# Reading an antibody interface, one mutation at a time

The target is an ANTAR domain-containing protein from Streptomyces.

Target sequence: MAEVAELRARNTQLGRALASRPVIDQARGMVMALAPCSSERAWDLLVDVSQRCNLKLRYVAAALVATTKGEVLPDQVQRELGRALRRLHTADRR

Starting antibody Fv, numbered sequentially along each chain: VH: EVQLVQSGAEVKKPGASVKVSCKASGYNFTFFATHWVRQAPGQGLEWIGYIFLYFGLITYRRKFQGRVTMTADTSTSTVYMELSSLRSEDTAVYYCARFEIKAAHFSYWGQGTLVTVSS VL: DVQVTQSPSSLSASVGDRVTITCRSSQSVSKSNGGNSLSWYLHKPGKAPQLLIYEISTRASGVPDRFSGSGSGTDFTLTISSLQPEDFATYYCQQLHFGLITFGQGTKVEIK

Co-folded model of the target and the binder:
Amino acid sequence: MAEVAELRARNTQLGRALASRPVIDQARGMVMALAPCSSERAWDLLVDVSQRCNLKLRYVAAALVATTKGEVLPDQVQRELGRALRRLHTADRR
Amino acid sequence: EVQLVQSGAEVKKPGASVKVSCKASGYNFTFFATHWVRQAPGQGLEWIGYIFLYFGLITYRRKFQGRVTMTADTSTSTVYMELSSLRSEDTAVYYCARFEIKAAHFSYWGQGTLVTVSS
Amino acid sequence: DVQVTQSPSSLSASVGDRVTITCRSSQSVSKSNGGNSLSWYLHKPGKAPQLLIYEISTRASGVPDRFSGSGSGTDFTLTISSLQPEDFATYYCQQLHFGLITFGQGTKVEIK
């Protein structure tokens, strides 16, 4: 019962993420432009920020993309994105 | 109008340091990464790194790690690049440039600062 | 670390000639990935570099249509369809890959 409910909730979340794919893809591109990471790690970064902020993934992605138009991120999102981006920069090629 | 205005030419001896400024106007520079690129005589363009205050990011190309420091002063909208332990190979024109993250290019550049390292 | 190699290193051409400069990257570039991109710049002595082409094939504002960019994967081309006297300069490709910027070594175009 609990396992089926969790799988269904995850499938719903994945469906919504696929429907929001253009803005999420744009946000992944921005992460990859700022930090040494693969597309998969950029996805994982955005998911981690979404979870830490308790915000939907598409909202985090849309907020990040909106900064290219001069909009500011919510403070918590800015802090968590900054921390996650800085973690990607711990490699020796810095 | 977006502008990046750099400090004037510098002459330095080997072993010294140089600090080049880049004053941004016409935009809020904290929302954009500012990159530094140099060109030594007879050489191509060489990327040094960037500073991006909005996310607290500073990144240096590995070659410069340990000799370069980038800072900023938000009250004057100015980015600084300091290069220490100067060598003759560091003689170059140093450019600051605003990074356009959406399309991953540089549309706005400072005028360049000639740094000459001679004994 | 991404390596970007241009060819030729220099060339001489007459006004009106078609000029082709190539750029080869050790890492693939795709238009569908905003974090990986390839751009072309023109650079003249005493002046800042000038953006010509971004995202492989998009001309920057104010750039004449004689400049075009193409390519995919690891191989990219800047074409000047009819060389003008103002086009003598050094041309650079620039790649963004995983937060790092790499410039090609440059191609000097001399008008003769």

All structures and effects on binding described here are computed, not measured.

## 1. VH F52->L

F52, in CDR-H2, rests against target L34. With leucine in its place, the antibody is predicted to bind far more weakly, so the starting design remains the current lead. The variant cannot be placed reliably on the target. Leucine keeps the hydrophobic character, which suggests that the size or flat shape of the ring also matters.

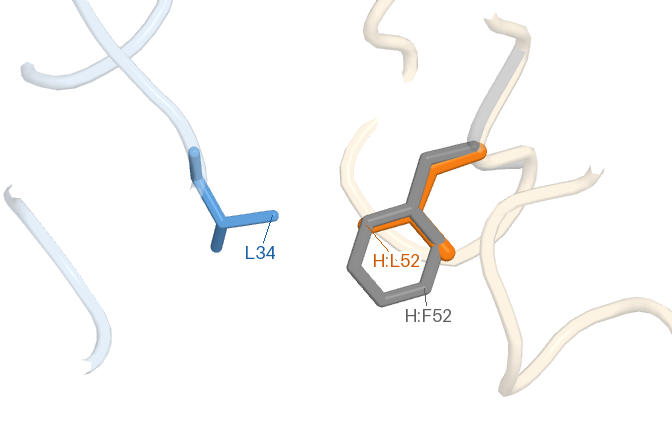
VH F52->L overlaid on the earlier pose beside target L34, with the old side chain gray, the new one orange and the target blue. Here and below, any dashes link polar atoms that lie close in one sampled model; the text counts only contacts that most of the models share.

## 2. VH Y54->R

Y54, also in CDR-H2, lies against target L73 and Q78. Its hydroxyl hydrogen-bonds to the L73 backbone, and its own backbone bonds to Q78. Arginine comes out far behind in the prediction, with no trustworthy binding geometry. A flexible, charged side chain probably cannot reproduce tyrosine's combination of ring packing and a precisely held hydroxyl.

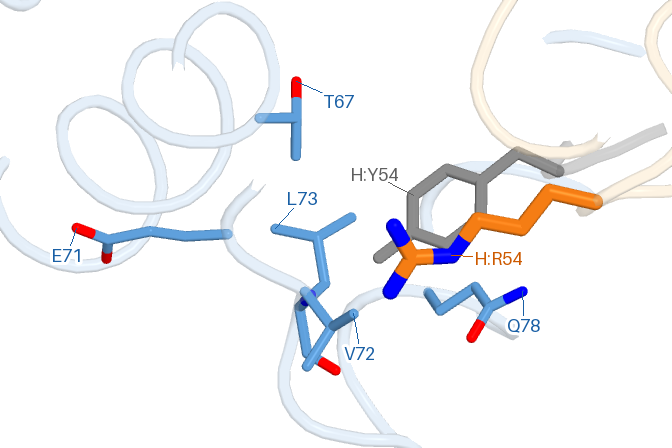
VH Y54->R overlaid on the earlier pose, with target T67, E71, V72, L73 and Q78.

## 3. VL G99->W

G99, in CDR-L3, makes a backbone-to-backbone hydrogen bond with target M32. Tryptophan is predicted to be very harmful and is dropped. No dependable complex emerges, but a plausible explanation is that the rigid indole does not fit where the two backbones meet.

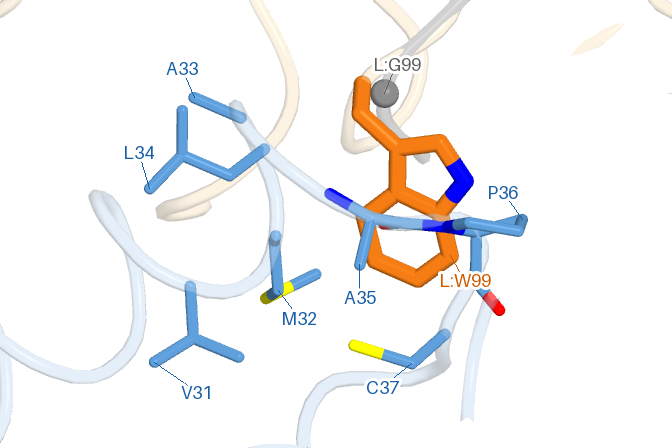
VL G99->W overlaid on the earlier pose, along target V31 through C37.

## 4. VL F98->S

The neighboring F98 contacts target M32, C37 and S38. With serine, the modelled interaction gets much stronger, and this variant becomes the current lead.

S98 sits against target P36. Elsewhere, VH L57 loses contact with target L34, and VH F99 with target A33. These contacts alone do not explain the gain. Perhaps a small polar residue suits this target loop better than a bulky ring does.

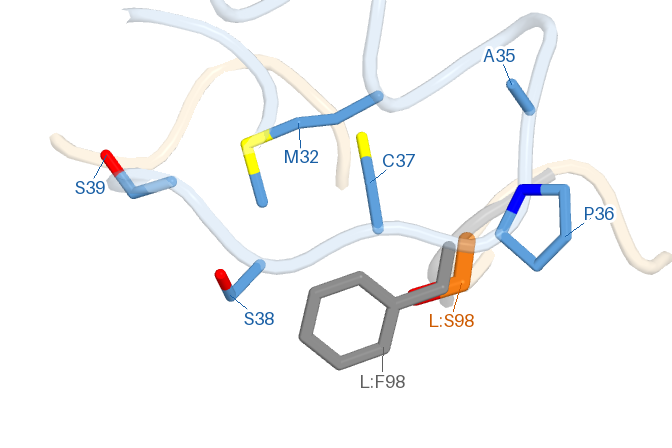
VL F98->S with target M32 and A35 through S39.

## 5. VH G56->D

G56, in CDR-H2, only grazes target R86. Aspartate is predicted to be harmless but no help, and it is not kept. It too just brushes R86, while VH K102 loses its contact with target T68. Placing opposite charges near each other does not guarantee a salt bridge.

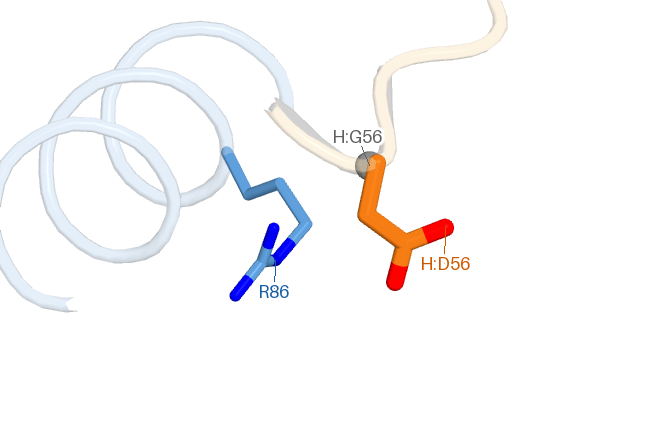
VH G56->D near target R86.

## 6. VH F52->I

This mutation swaps the CDR-H2 ring that touches target L34 for isoleucine. The variant is expected to be a much weaker binder, and F52 stays. Its placement is too uncertain to read contacts from. Since leucine fares similarly, an aliphatic side chain seems a poor substitute for this aromatic surface.

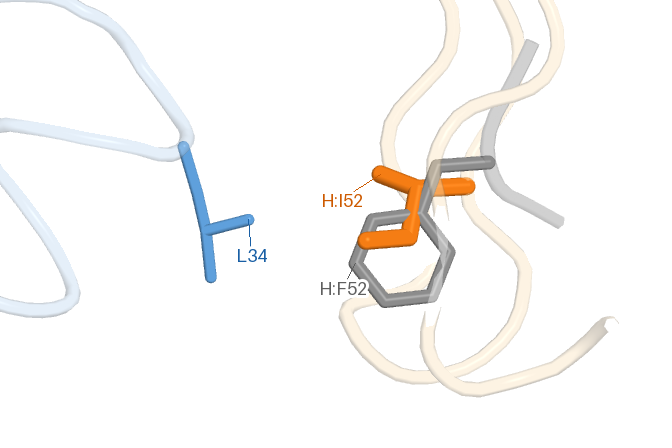
VH F52->I beside target L34.

## 7. VL G35->P

G35, in CDR-L1, has only glancing contact with target G29, M32 and A33. Proline comes out about level in the prediction, so the current lead stands. P35 settles against target G29, and VH L57 regains target L34. Added contacts evidently need not improve a design.

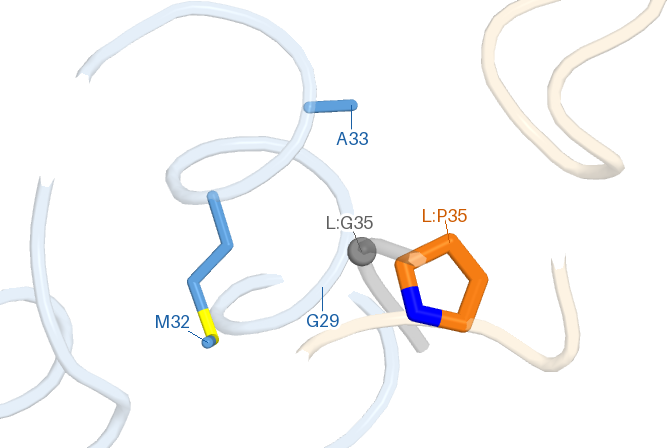
VL G35->P with target G29, M32 and A33.

## 8. VL G99->M

Methionine now replaces the CDR-L3 glycine whose backbone bonds to target M32. The variant is predicted to bind more tightly and becomes the current lead, carrying VL S98 with it.

M99 keeps the backbone bond and adds packing against target L34, A35, P36 and H89. VH F99 recovers target A33, while VL S98 lets go of target P36. Unlike tryptophan, methionine is slender and flexible, which probably lets it follow the surface without disturbing the backbone pairing.

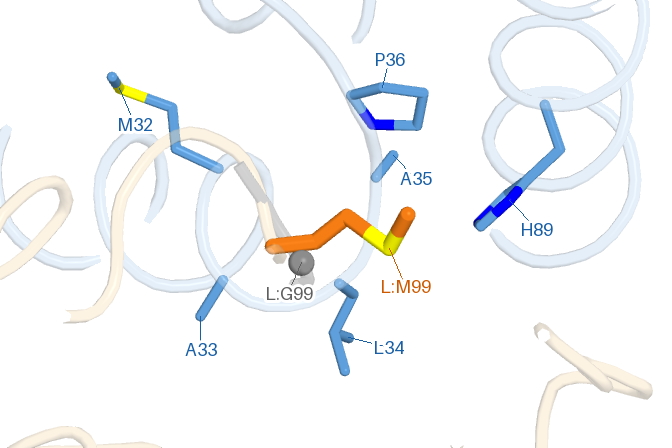
VL G99->M with target M32 through P36 and H89.

## 9. VH L57->F

In the current lead, L57 of CDR-H2 leans on target L85 and R86. Phenylalanine makes the modelled interaction much weaker, and leucine is retained. Without a reliable structure the cause is uncertain, but the space beside this target helix may be too tight for a ring.

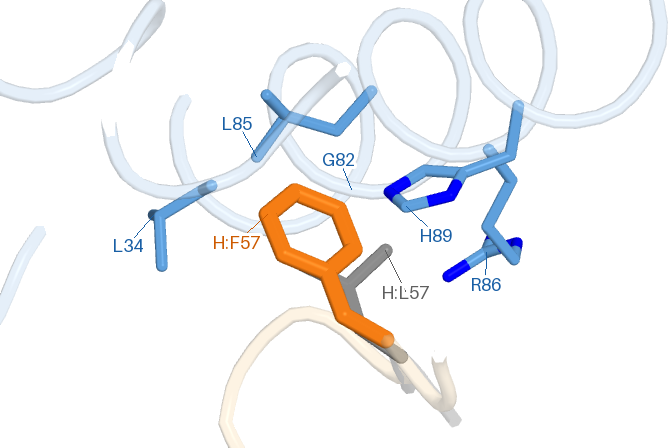
VH L57->F overlaid on the earlier pose, with target L34, G82, L85, R86 and H89.

## 10. VH Y54->L

Here leucine replaces the tyrosine that packs against and hydrogen-bonds with target L73 and Q78. The mutation is predicted to be very harmful and is discarded. The model finds no convincing bound arrangement. Neither a charged donor nor a plain hydrophobe has replaced Y54, suggesting that the site favors ring and hydroxyl together, although these variants do not separate their roles.

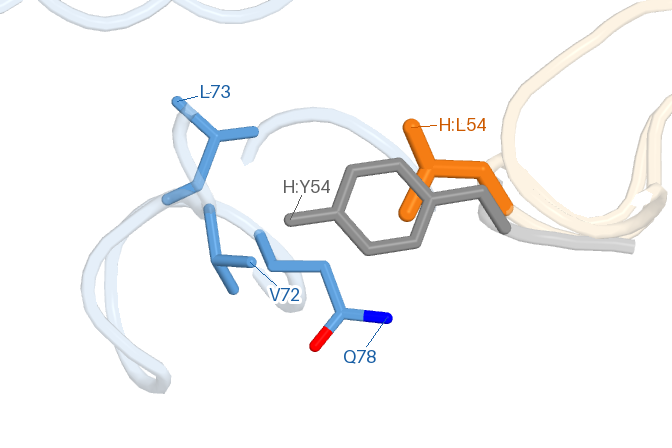
VH Y54->L overlaid on the earlier pose, with target V72, L73 and Q78.

## 11. VH F31->R

F31, in CDR-H1, touches V72 in a target loop. Arginine comes out ahead in the prediction and joins the two VL mutations in the current lead.

R31 preserves the V72 contact and adds a hydrogen bond to the backbone of target E71. Its long stem likely supplies the packing while its polar tip supplies the bond. Although E71 is acidic, the modelled partner is its main chain, so this is not a salt bridge.

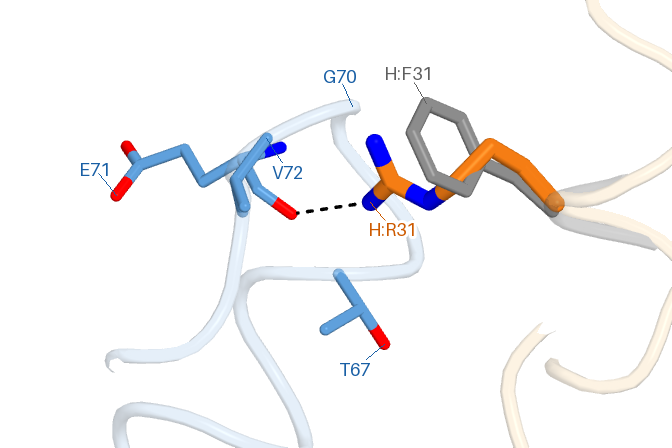
VH F31->R with target T67, G70, E71 and V72.

## 12. VH R31->T

Threonine replaces the arginine that reaches target E71 and V72. This variant is expected to be a weaker binder, so R31 stays. T31 makes no lasting contact with the target, and VH Y50 stops packing against target L34. Threonine can form hydrogen bonds but is probably too short to reach this loop.

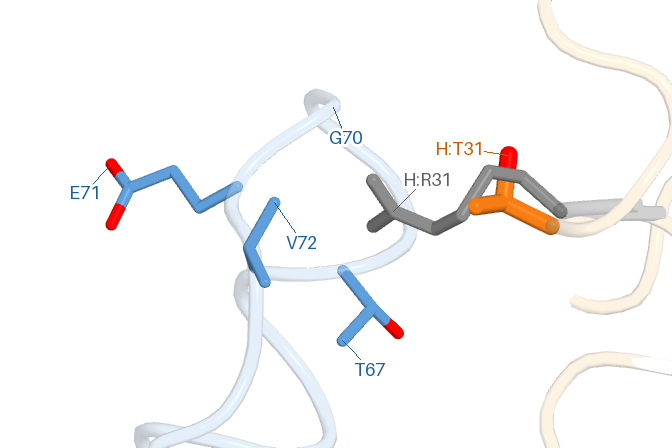
VH R31->T with target T67, G70, E71 and V72.

## 13. VL N36->F

N36, in CDR-L1, has no persistent partner on the target. With phenylalanine, the modelled interaction is essentially unchanged, and the mutation is not carried forward. The ring finds no partner either, presumably because this position lies outside the main contact surface.

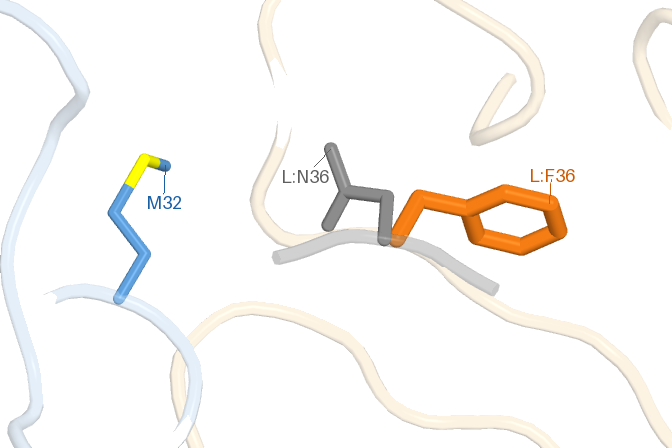
VL N36->F with target M32.

## 14. VL G35->K

Lysine replaces the CDR-L1 glycine that skims target G29, M32 and A33. It is predicted to be neither helpful nor harmful, and the current lead is unchanged. K35 does not engage the target steadily, though VL N33 gains a contact with target Q26. Together with the proline result, this suggests a tolerant edge position.

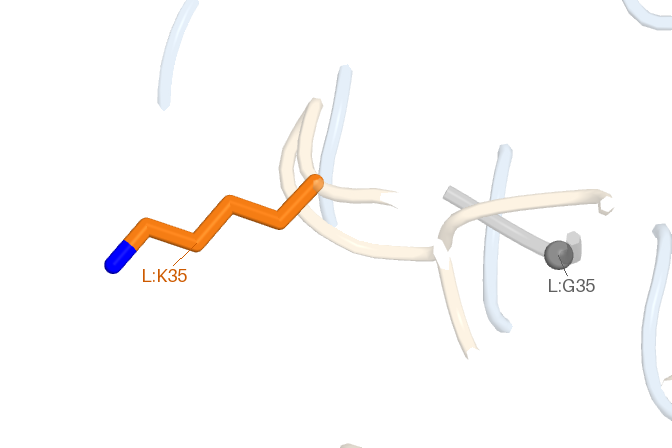
VL G35->K, with the old binder overlaid on the new pose and no target residue close enough to draw.

## 15. VL M99->F

M99 bonds to the target M32 backbone and covers target L34, A35, P36 and H89. With phenylalanine, the antibody is predicted to bind far more weakly, so methionine remains. As with tryptophan, no well-defined complex results. The site appears to accept a flexible hydrophobic chain but not a rigid ring.

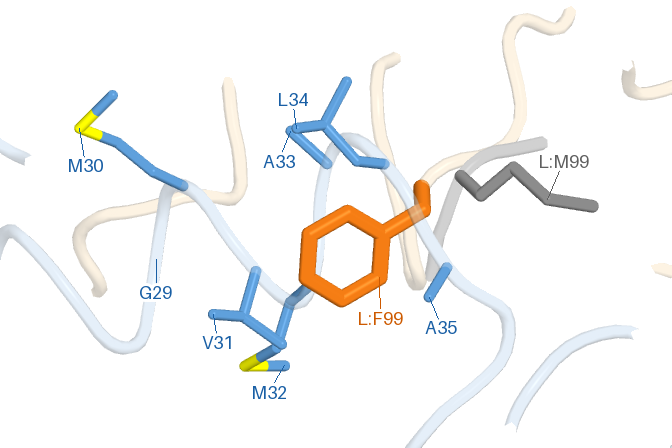
VL M99->F overlaid on the earlier pose, along target G29 through A35.

## What this target wants from a binder

The best design overall is VL F98->S / VL G99->M / VH F31->R, which is predicted to bind far more tightly than the start.

Final sequence: VH: EVQLVQSGAEVKKPGASVKVSCKASGYNFTRFATHWVRQAPGQGLEWIGYIFLYFGLITYRRKFQGRVTMTADTSTSTVYMELSSLRSEDTAVYYCARFEIKAAHFSYWGQGTLVTVSS VL: DVQVTQSPSSLSASVGDRVTITCRSSQSVSKSNGGNSLSWYLHKPGKAPQLLIYEISTRASGVPDRFSGSGSGTDFTLTISSLQPEDFATYYCQQLHSMLITFGQGTKVEIK

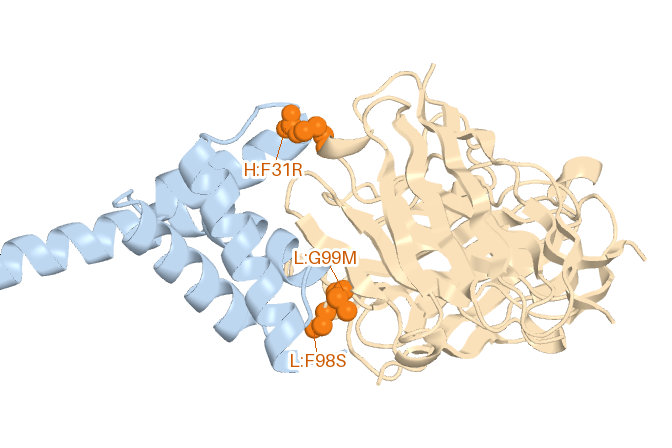
The final complex, with the target pale blue, the binder pale orange and side chains that differ from the start as orange spheres.

CDR-H2 carries much of the modelled interface. VH F55 lies among target L34, L64, L73, L81, G82 and L85, while VH Y50 and T59 hydrogen-bond to the target L34 backbone and H89, respectively. In CDR-H3, VH I101 covers target M30, A33 and L34. These binder residues are not varied, so their importance is inferred from contacts alone.

In VH, the predictions favor an aromatic ring at 52, tyrosine at 54, leucine at 57 and a long hydrogen-bond donor at 31. In VL, they favor flexible methionine at 99 and a small polar residue at 98, where the final serine bonds to the target C37 backbone.

They disfavor aliphatic replacements at VH 52, arginine or leucine at VH 54, short threonine at VH 31, and aromatic rings at VH 57, VL 98 and VL 99. The mutations tried at the edges, VH 56, VL 35 and VL 36, make little predicted difference.